Editing a nanobody against a nucleotidyltransferase domain-containing protein

The target, from an Anaerolineales bacterium: MVAQPILDNIQRYIHALEQHGLSVSQVALFGSYASGQTNEWSDIDLIVISPSFDGSVSIEDVNLLWHTTLEVDNRIEPIACGQKQWQEDMVTPLLNVARREGIVIKPVAEPA

The starting nanobody, numbered sequentially like the target: EVQLVESGGGLVQAGGSLRLSCVASGINIALFYMAWYRQPPGNERDWVATIYKSELHYADSVKGRFTVSRDNAKNTLYLQMNSLEPEDTATYYCWDFQLQIWGQGTLVTVSS

The two are predicted to dock like this:
């Protein structure tokens, strides 16, 4: 189970990305926080799944993901993934591990 | 421009060792999900090993014989291959998940 402060920061990151014009379908949390082997310096490893990444990911896309962590929580370490690739790529080990061992988090509406 | 260039392949007798290198430019491999794949003659590419930060993963067929590592100062990914078998004969590629970039490959031939 992921601690609520970590989930809150992930939601803040998703909202910040949306403020920069990126449509986020969902994120997959993997690595230390998915396995529960964390300390105060553990990275928050996220696969950011977006239809905007279908077809290709540019260095500018990667830079957007990383620069946005500075607005929220610099423990976040993002990886871009297309929505089609997340659904259809069953051979890339990173994606298989994230689906099997990770935690999928969908954007939530901002509370009133 | 982002490039991955593999080297270190060659002809080796069964039981021997080789160390492959993958020099990256345009990205910082310390922050990227990197992998080694191989393509045996007449077959599809197979995953070999993955490195992401301190996390290392290996295909069952190479566990205990292959070690993936990196030198961040040289921006270089390595694959140390020991106890080579003829079944390890393949073109070996390094790969970056984020940008979906492949190197051109380096041929390893293991003779009996």
């Amino acid at each position: 189970m992921v601690a609520q402060p970590i989930l809150d920061n992930i939601q803040r990151y998703i909202h910040a990305l949306e403020q920069h014009g990126l449509s986020v379908s969902q994120v997959a949390l993997f690595g230390s926080y998915a396995s529960g082997q964390t300390n105060e310096w553990s990275d928050i490893d996220l696969i950011v799944i977006s239809p905007s990444f279908d077809g290709s990911v540019s260095i500018e896309d990667v830079n957007l993901l990383w620069h946005t962590t500075l607005e929220v929580d610099n423990r976040i370490e993002p990886i871009a993934c297309g929505q089609k690739q997340w659904q259809e790529d069953m051979v890339t080990p990173l994606l298989n591990v994230a689906r099997r061992e990770g935690i999928v988090i969908k954007p939530v509406a901002e509370p009133a | 421009e982002v490039q991955l260039v593999e080297s270190g392949g060659g002809l080796v007798q069964a039981g021997g060792s080789l160390r492959l290198s993958c020099v990256a430019s345009g990205i910082n491999i310390a922050l990227f999900y990197m992998a080694w794949y191989r393509q045996p003659p007449g077959n599809e590419r197979d995953w070999v090993a993955t490195i992401y930060k301190s996390e290392l993963h290996y295909a069952d067929s190479v566990k205990g014989r292959f070690t993936v590592s990196r030198d961040n100062a040289k921006n270089t990914l390595y694959l140390q291959m020991n106890s080579l078998e003829p079944e390890d004969t393949a073109t070996y590629y390094c790969w970056d998940f984020q940008l979906q970039i492949w190197g051109q490959g380096t041929l390893v031939t293991v003779s009996s």

All structures and binding outcomes here are computed predictions, and none comes from an experiment.

Candidate 1. The starting design is the first template. Its Phe97, in the CDR3 loop, rests against target Ile79, Cys81, Thr92, Leu94 and Leu95. If Phe97Ile is introduced, what happens to predicted binding? Result: it decreases, and the template stays. The complex has no reliable arrangement. A shorter, branched side chain probably cannot cover this mostly nonpolar patch as the ring does.

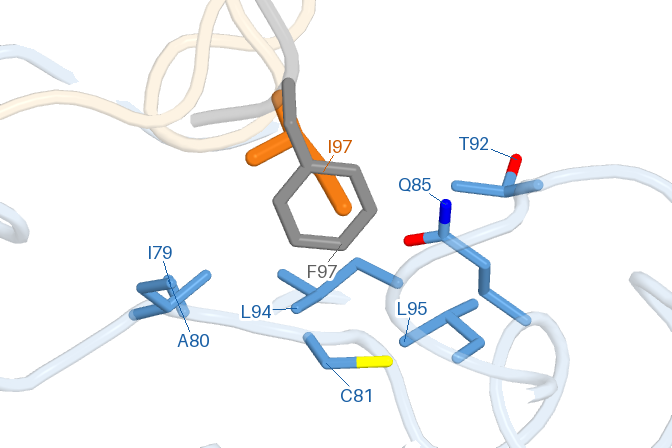
Phe97Ile, with the old side chain gray, the new one orange and target residues, including Ile79, Thr92 and Leu95, blue. These views use one predicted model apiece and draw its polar contacts as dashes; the description keeps to bonds found in a majority of the models.

Candidate 2. Binder Tyr33 in CDR1 lies against target Leu94 and hydrogen-bonds to its backbone. Tyr52 in CDR2 touches target Phe30 and Ile79 and hydrogen-bonds to Asp45. Does Tyr33Ile + Tyr52Val hurt or help predicted binding? Result: it hurts. The binder cannot be placed with confidence. Losing two rings and their hydroxyls may leave gaps, though neither edit can be blamed individually.

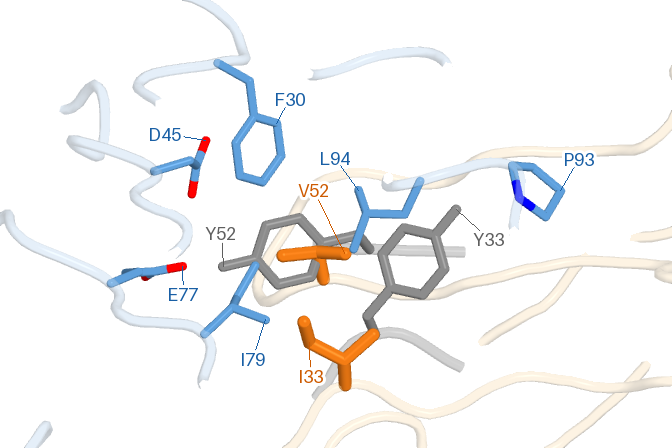
Tyr33Ile + Tyr52Val near target Phe30, Asp45, Ile79 and Leu94.

Candidate 3. In CDR3, Phe97 covers the target patch around Ile79 and Leu95, while Leu99 meets target Val57, Ser58 and Ile59. With Phe97Trp + Leu99Phe, is modelled binding increased, decreased or unchanged? Result: decreased. No dependable docking emerges. Both edits add bulk, so one or both may crowd the interface.

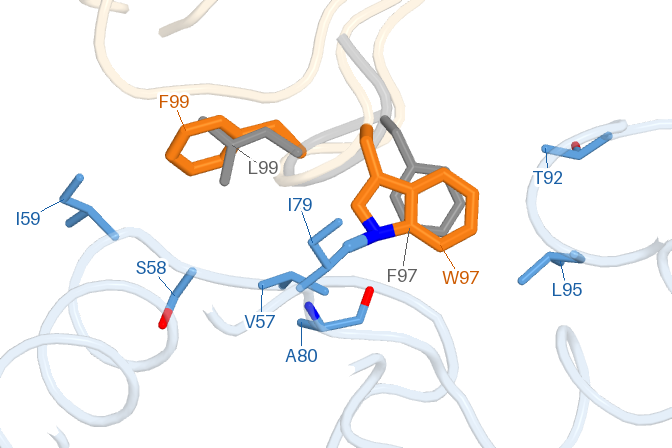
Phe97Trp + Leu99Phe near target Ser58, Ile59, Ile79 and Leu95.

Candidate 4. Binder Tyr52 sets its ring against target Phe30 and Ile79 and offers its hydroxyl to Asp45. Is Tyr52Phe expected to keep, gain or lose binding? Result: likely to keep it, and the template is unchanged. Phenylalanine retains both packing contacts without the hydrogen bond, which suggests that the ring does most of the work.

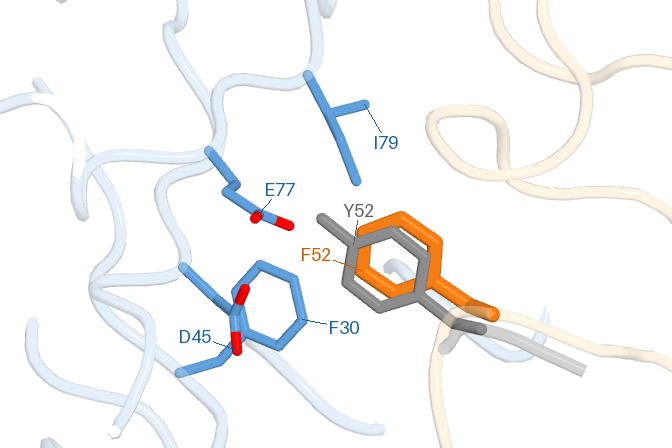
Tyr52Phe beside target Phe30, Asp45 and Ile79.

Candidate 5. Binder Tyr33 engages target Leu94 through both packing and a bond to its backbone. Suppose Tyr33Lys were present: would predicted binding be poorer? Result: yes, poorer. The binder's placement becomes uncertain. A flexible, charged chain is probably a weak substitute for a flat ring beside a leucine.

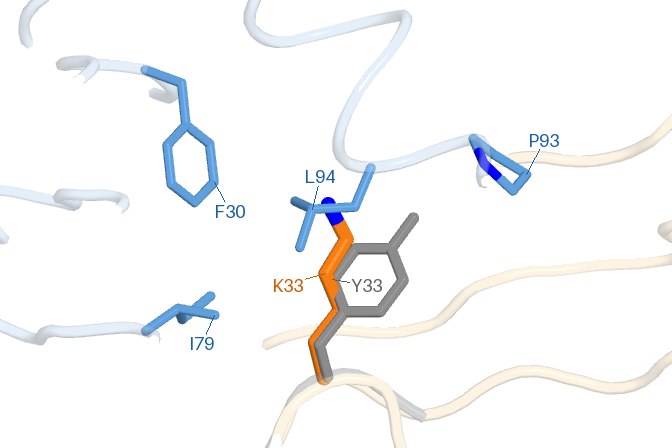
Tyr33Lys, laid onto the template's pose, near target Ile79, Pro93 and Leu94.

Candidate 6. Binder Lys53 in CDR2 forms salt bridges with target Asp43, Asp45 and Glu77. What happens to predicted binding with Lys53Tyr? Result: it decreases. No trustworthy complex is found. A rigid ring may fit badly among these acidic groups, but the edit changes shape and charge together, so the lost salt bridges need not be the cause.

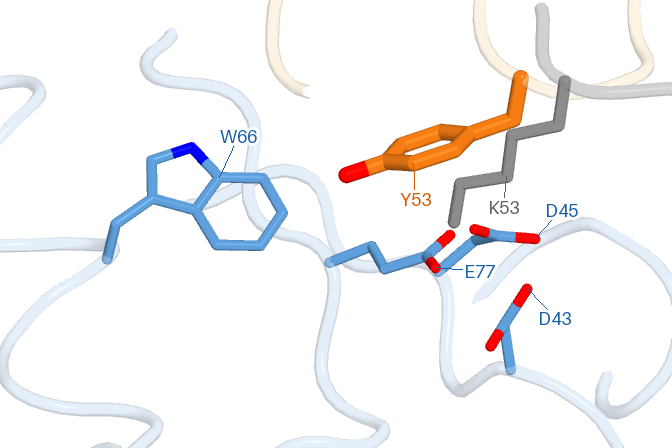
Lys53Tyr near target Asp43, Asp45, Trp66 and Glu77.

Candidate 7. In CDR2, Tyr52 contacts target Phe30, Asp45 and Ile79, whereas Glu55 only grazes target Gly31. Does Tyr52Trp + Glu55Tyr hurt or help modelled binding? Result: it helps, and this becomes the template. Trp52 spreads over target Phe30, Asp45, Glu77, Ile79 and Leu94. Tyr55 lies against Phe30, Asp45 and Leu94 and hydrogen-bonds to Asp45. Elsewhere, binder Phe32 reaches target Val62, while Phe97 leaves target Leu94 and Leu99 leaves target Val57. The two rings plausibly bury more nonpolar surface, and removing a negative charge near Asp45 may also help. The credit belongs to the pair.

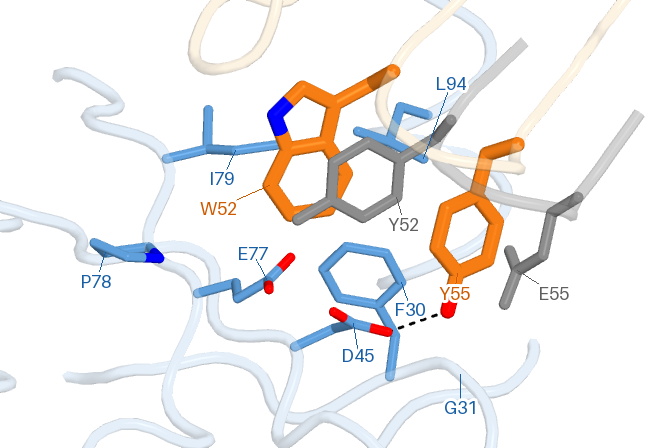
Tyr52Trp + Glu55Tyr near target Phe30, Asp45, Glu77, Ile79 and Leu94.

Candidate 8. In the new template, Tyr33 touches target Thr92 and Leu94 and keeps its bond to the Leu94 backbone. Phe97 meets target Ile79, Gln85, Thr92 and Leu95. With Tyr33Thr + Phe97Leu, is predicted binding increased, decreased or unchanged? Result: greatly decreased. The complex has no convincing arrangement. Both rings cover the same stretch of target, so shrinking them together may hollow out the middle of the interface.

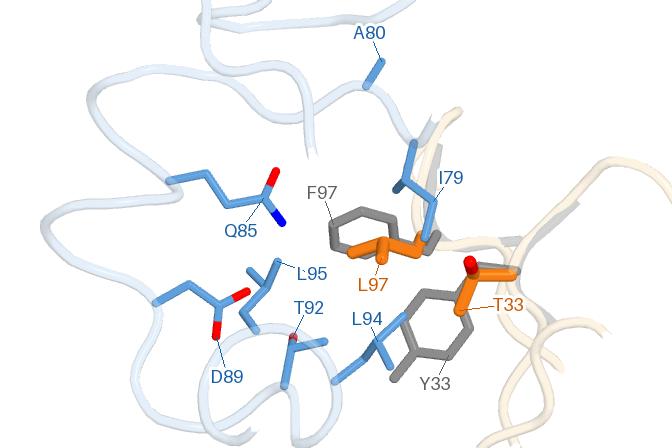
Tyr33Thr + Phe97Leu near target Ile79, Thr92, Leu94 and Leu95.

Candidate 9. Binder Leu99 now touches only target Ser58 and Ile59. Is Leu99Ala expected to keep, gain or lose binding? Result: likely to lose a great deal. The binder no longer docks reliably. Such modest contacts do not fully explain so large a loss. Leucine may seal this edge of the site or help hold CDR3 in shape.

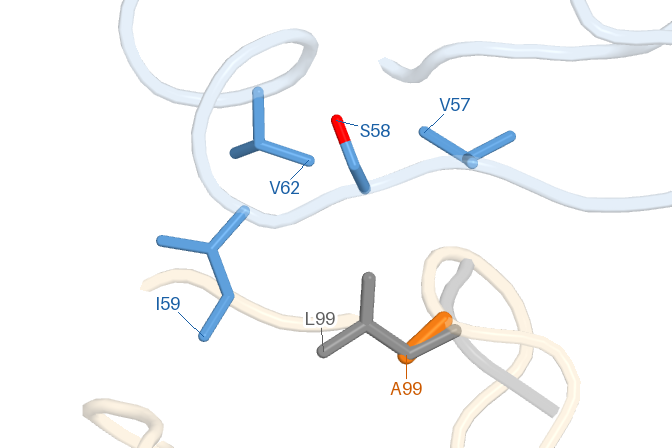
Leu99Ala near target Val57, Ser58, Ile59 and Val62.

Candidate 10. Binder Tyr55 rests on target Phe30, Asp45 and Leu94, with a hydrogen bond to Asp45. Suppose Tyr55Ser were present: would modelled binding be poorer? Result: yes, poorer. Serine makes no lasting contact, and binder Trp52 loses its packing against Asp45. Serine keeps a hydroxyl but apparently lacks the reach, which supports a contribution from Tyr55 itself.

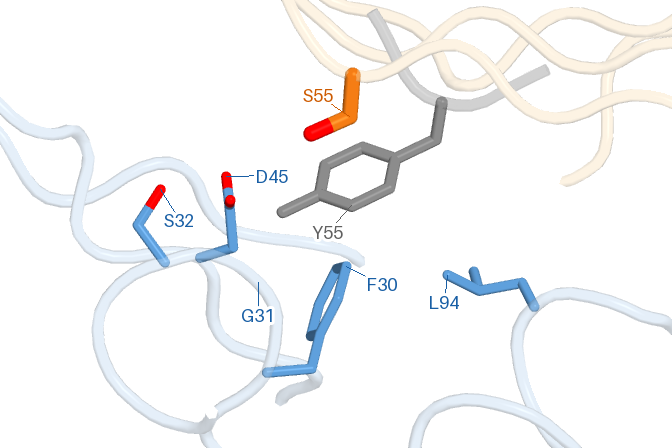
Tyr55Ser near target Phe30, Asp45 and Leu94.

Candidate 11. Binder Tyr55 touches target Phe30 and Leu94 and bonds to Asp45, while Phe97 covers target Ile79, Gln85, Thr92 and Leu95. If Tyr55Phe + Phe97Leu is introduced, what happens to predicted binding? Result: it decreases. The docking is left in doubt. The missing hydroxyl, the missing ring or both could be responsible.

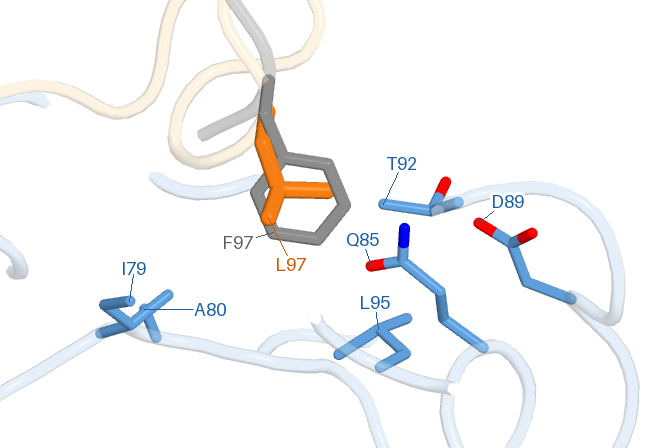
The Phe97Leu edit of this pair, near target Ile79, Gln85, Thr92 and Leu95.

Candidate 12. The template's Phe97 still lies on target Ile79, Gln85, Thr92 and Leu95. Does Phe97Leu alone hurt or help predicted binding? Result: it hurts. Leucine merely brushes Ile79, Gln85 and Thr92 and no longer reaches Leu95, so being nonpolar seems insufficient here. This edit could account for the loss in candidate 11, and the steeper loss in candidate 8 suggests that Tyr33Thr adds harm of its own.

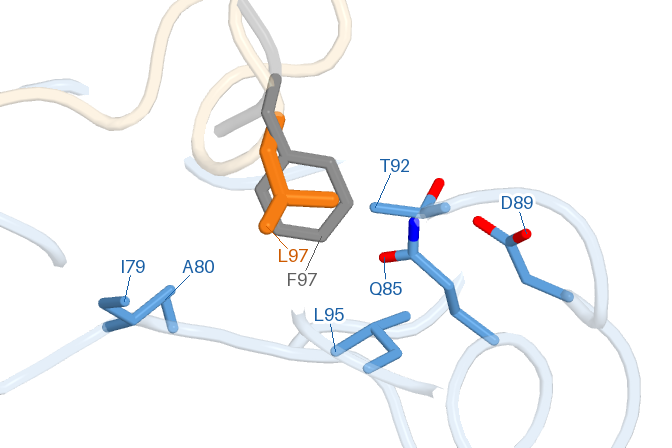
Phe97Leu alone, near target Ile79, Gln85, Thr92 and Leu95.

Candidate 13. Binder Gln98 in CDR3 touches target Val62 and Ile79 and hydrogen-bonds to the backbone of Ala80. With Gln98Ile, is modelled binding increased, decreased or unchanged? Result: essentially unchanged, and the template keeps Gln98. Isoleucine sits against target Val57 and Ile79. Its nonpolar packing may offset the lost hydrogen bond.

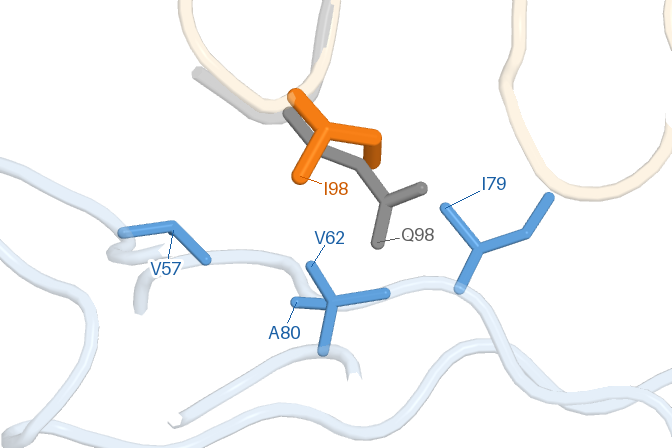
Gln98Ile near target Val57, Val62, Ile79 and Ala80.

Candidate 14. Binder Lys53 lies against target Asp43 and Glu77 and forms salt bridges with both and with Asp45. Is Lys53Glu expected to keep, gain or lose binding? Result: likely to keep it, and Lys53 stays. Glutamate rests against Glu77 despite their like charges, and binder Trp52 picks up target Pro78. The contacts do not readily explain this tolerance. The salt bridges may be worth little, and since tyrosine fared worse on the earlier template, a flexible polar chain may matter more than its charge.

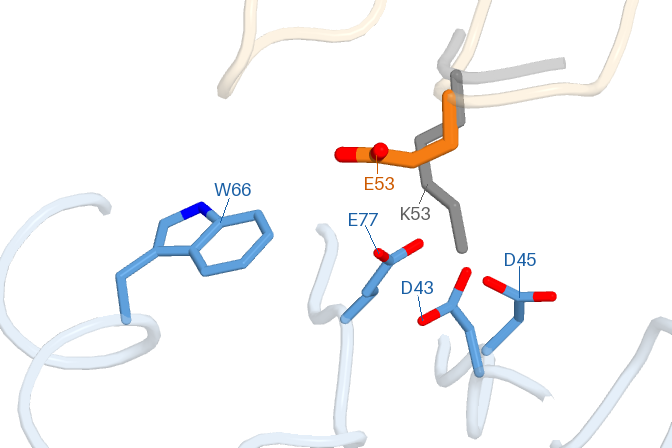
Lys53Glu near target Asp43, Asp45 and Glu77.

Candidate 15. Binder Leu31 in CDR1 touches target Trp66, and Lys53 pairs with target Asp43, Asp45 and Glu77. Suppose Leu31Phe + Lys53Arg were present: would predicted binding be poorer? Result: no, better, and this becomes the template. Both new side chains lie against Trp66. Arg53 also packs against Glu77, its only remaining salt-bridge partner. Binder Trp52 gains target Trp66 and Pro78 while losing its packing on Asp45, and binder Ile27 reaches target Ile59. An aromatic ring and arginine's flat tip both suit a tryptophan surface, which may explain the gain, but their shares cannot be separated.

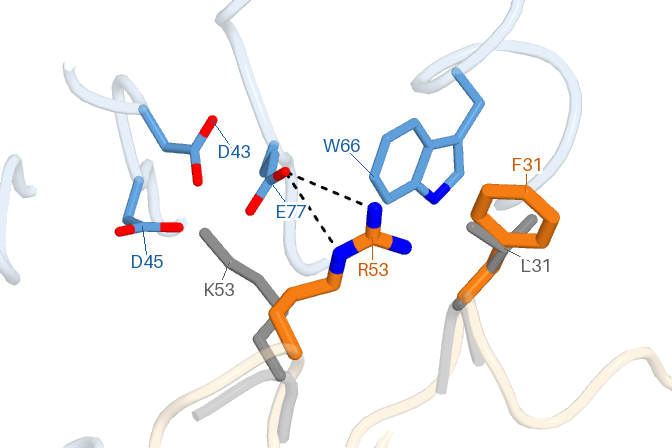
Leu31Phe + Lys53Arg near target Asp43, Asp45, Trp66 and Glu77.

Candidate 16. Binder His57 in CDR2 makes no consistent contact with the target. What happens to predicted binding with His57Leu? Result: it increases greatly, and the edit joins the template. Leucine settles against Pro93, Leu94 and Val97 on a target helix. Binder Tyr33 also gains target Ile79, and Trp52 registers a contact with Leu94. A nonpolar side chain probably buries a patch that the more polar histidine leaves unused, and may seat its neighbors more snugly.

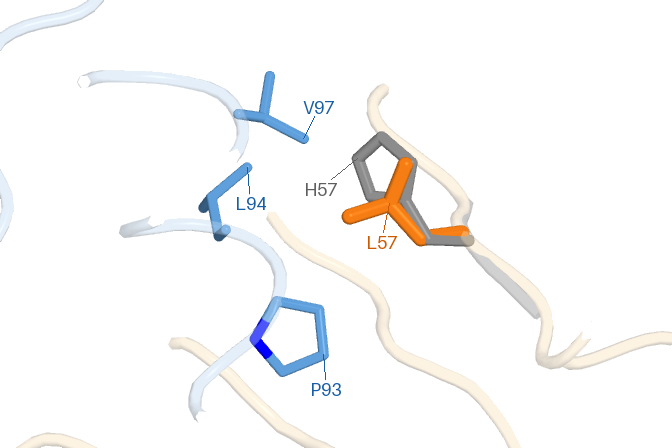
His57Leu beside target Pro93, Leu94 and Val97.

Candidate 17. Binder Phe32 in CDR1 rests on target Val62. Does Phe32Tyr hurt or help modelled binding? Result: it helps, and the template takes Tyr32. The ring still touches Val62 and no new hydrogen bond to the target appears, so the contacts leave the gain unexplained. The hydroxyl might suit a partly exposed position.

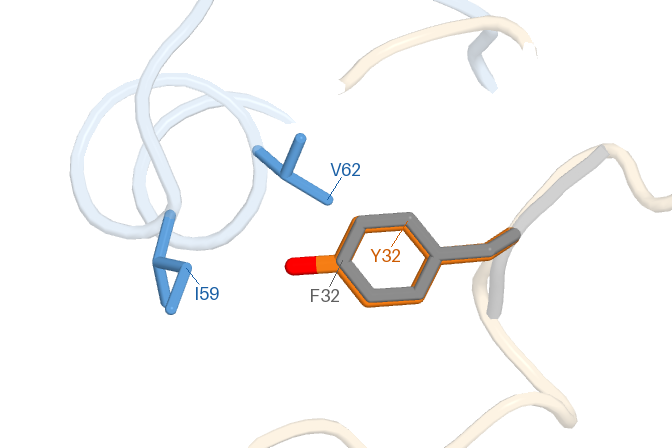
Phe32Tyr near target Ile59 and Val62.

Candidate 18. In this updated template, Phe97 contacts target Ile79, Gln85, Thr92 and Leu95. With Phe97Leu, is predicted binding increased, decreased or unchanged? Result: decreased, and Phe97 stays. Leucine holds only Thr92, and binder Tyr33 loses target Ile79. The gains elsewhere apparently do not make this ring dispensable.

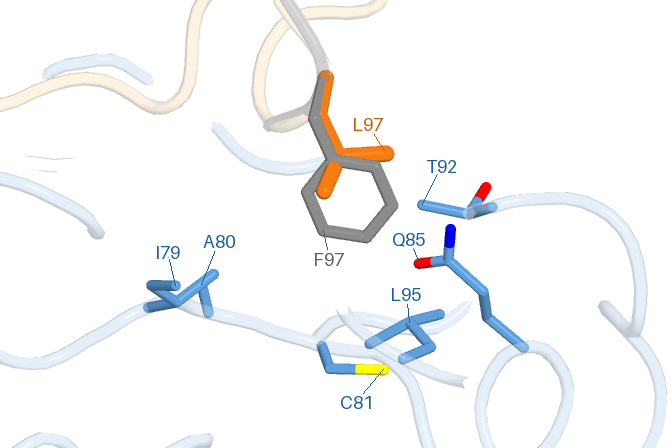
Phe97Leu in the updated template, near target Ile79, Gln85, Thr92 and Leu95.

The best design overall is candidate 17, which carries Leu31Phe + Phe32Tyr + Tyr52Trp + Lys53Arg + Glu55Tyr + His57Leu. It is predicted to bind far better than the starting nanobody, with a confidently modelled interface.

Its sequence: EVQLVESGGGLVQAGGSLRLSCVASGINIAFYYMAWYRQPPGNERDWVATIWRSYLLYADSVKGRFTVSRDNAKNTLYLQMNSLEPEDTATYYCWDFQLQIWGQGTLVTVSS

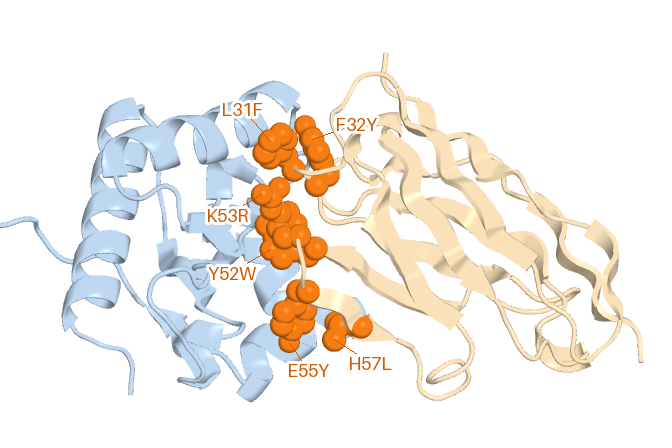
The final complex, with the target pale blue, the binder pale orange and side chains that differ from the start as orange spheres.

For this target, the predictions favor broad aromatic cover of Phe30, Ile79 and the stretch from Thr92 to Leu95. Binder Phe97 and Tyr33 supply part of it, and every candidate that replaces either one fares worse. Trp52 and Tyr55 supply the rest, with the bond to target Asp45 coming from Trp52 in the final model. Beside them, a leucine at binder position 57, against target Pro93, Leu94 and Val97, brings the largest predicted gain.

Around the edges, the predictions favor binder Phe31 and Arg53 together on target Trp66, Tyr32 on target Val62, and Leu99 near target Ser58. Individual polar contacts seem more negotiable, since the Tyr52 hydroxyl, the Gln98 hydrogen bond and the Lys53 salt bridges can each be given up with little predicted change. The edits to avoid are smaller nonaromatic side chains at binder position 97, lysine at 33, tyrosine at 53, serine at 55, alanine at 99, and enlarging 97 and 99 together.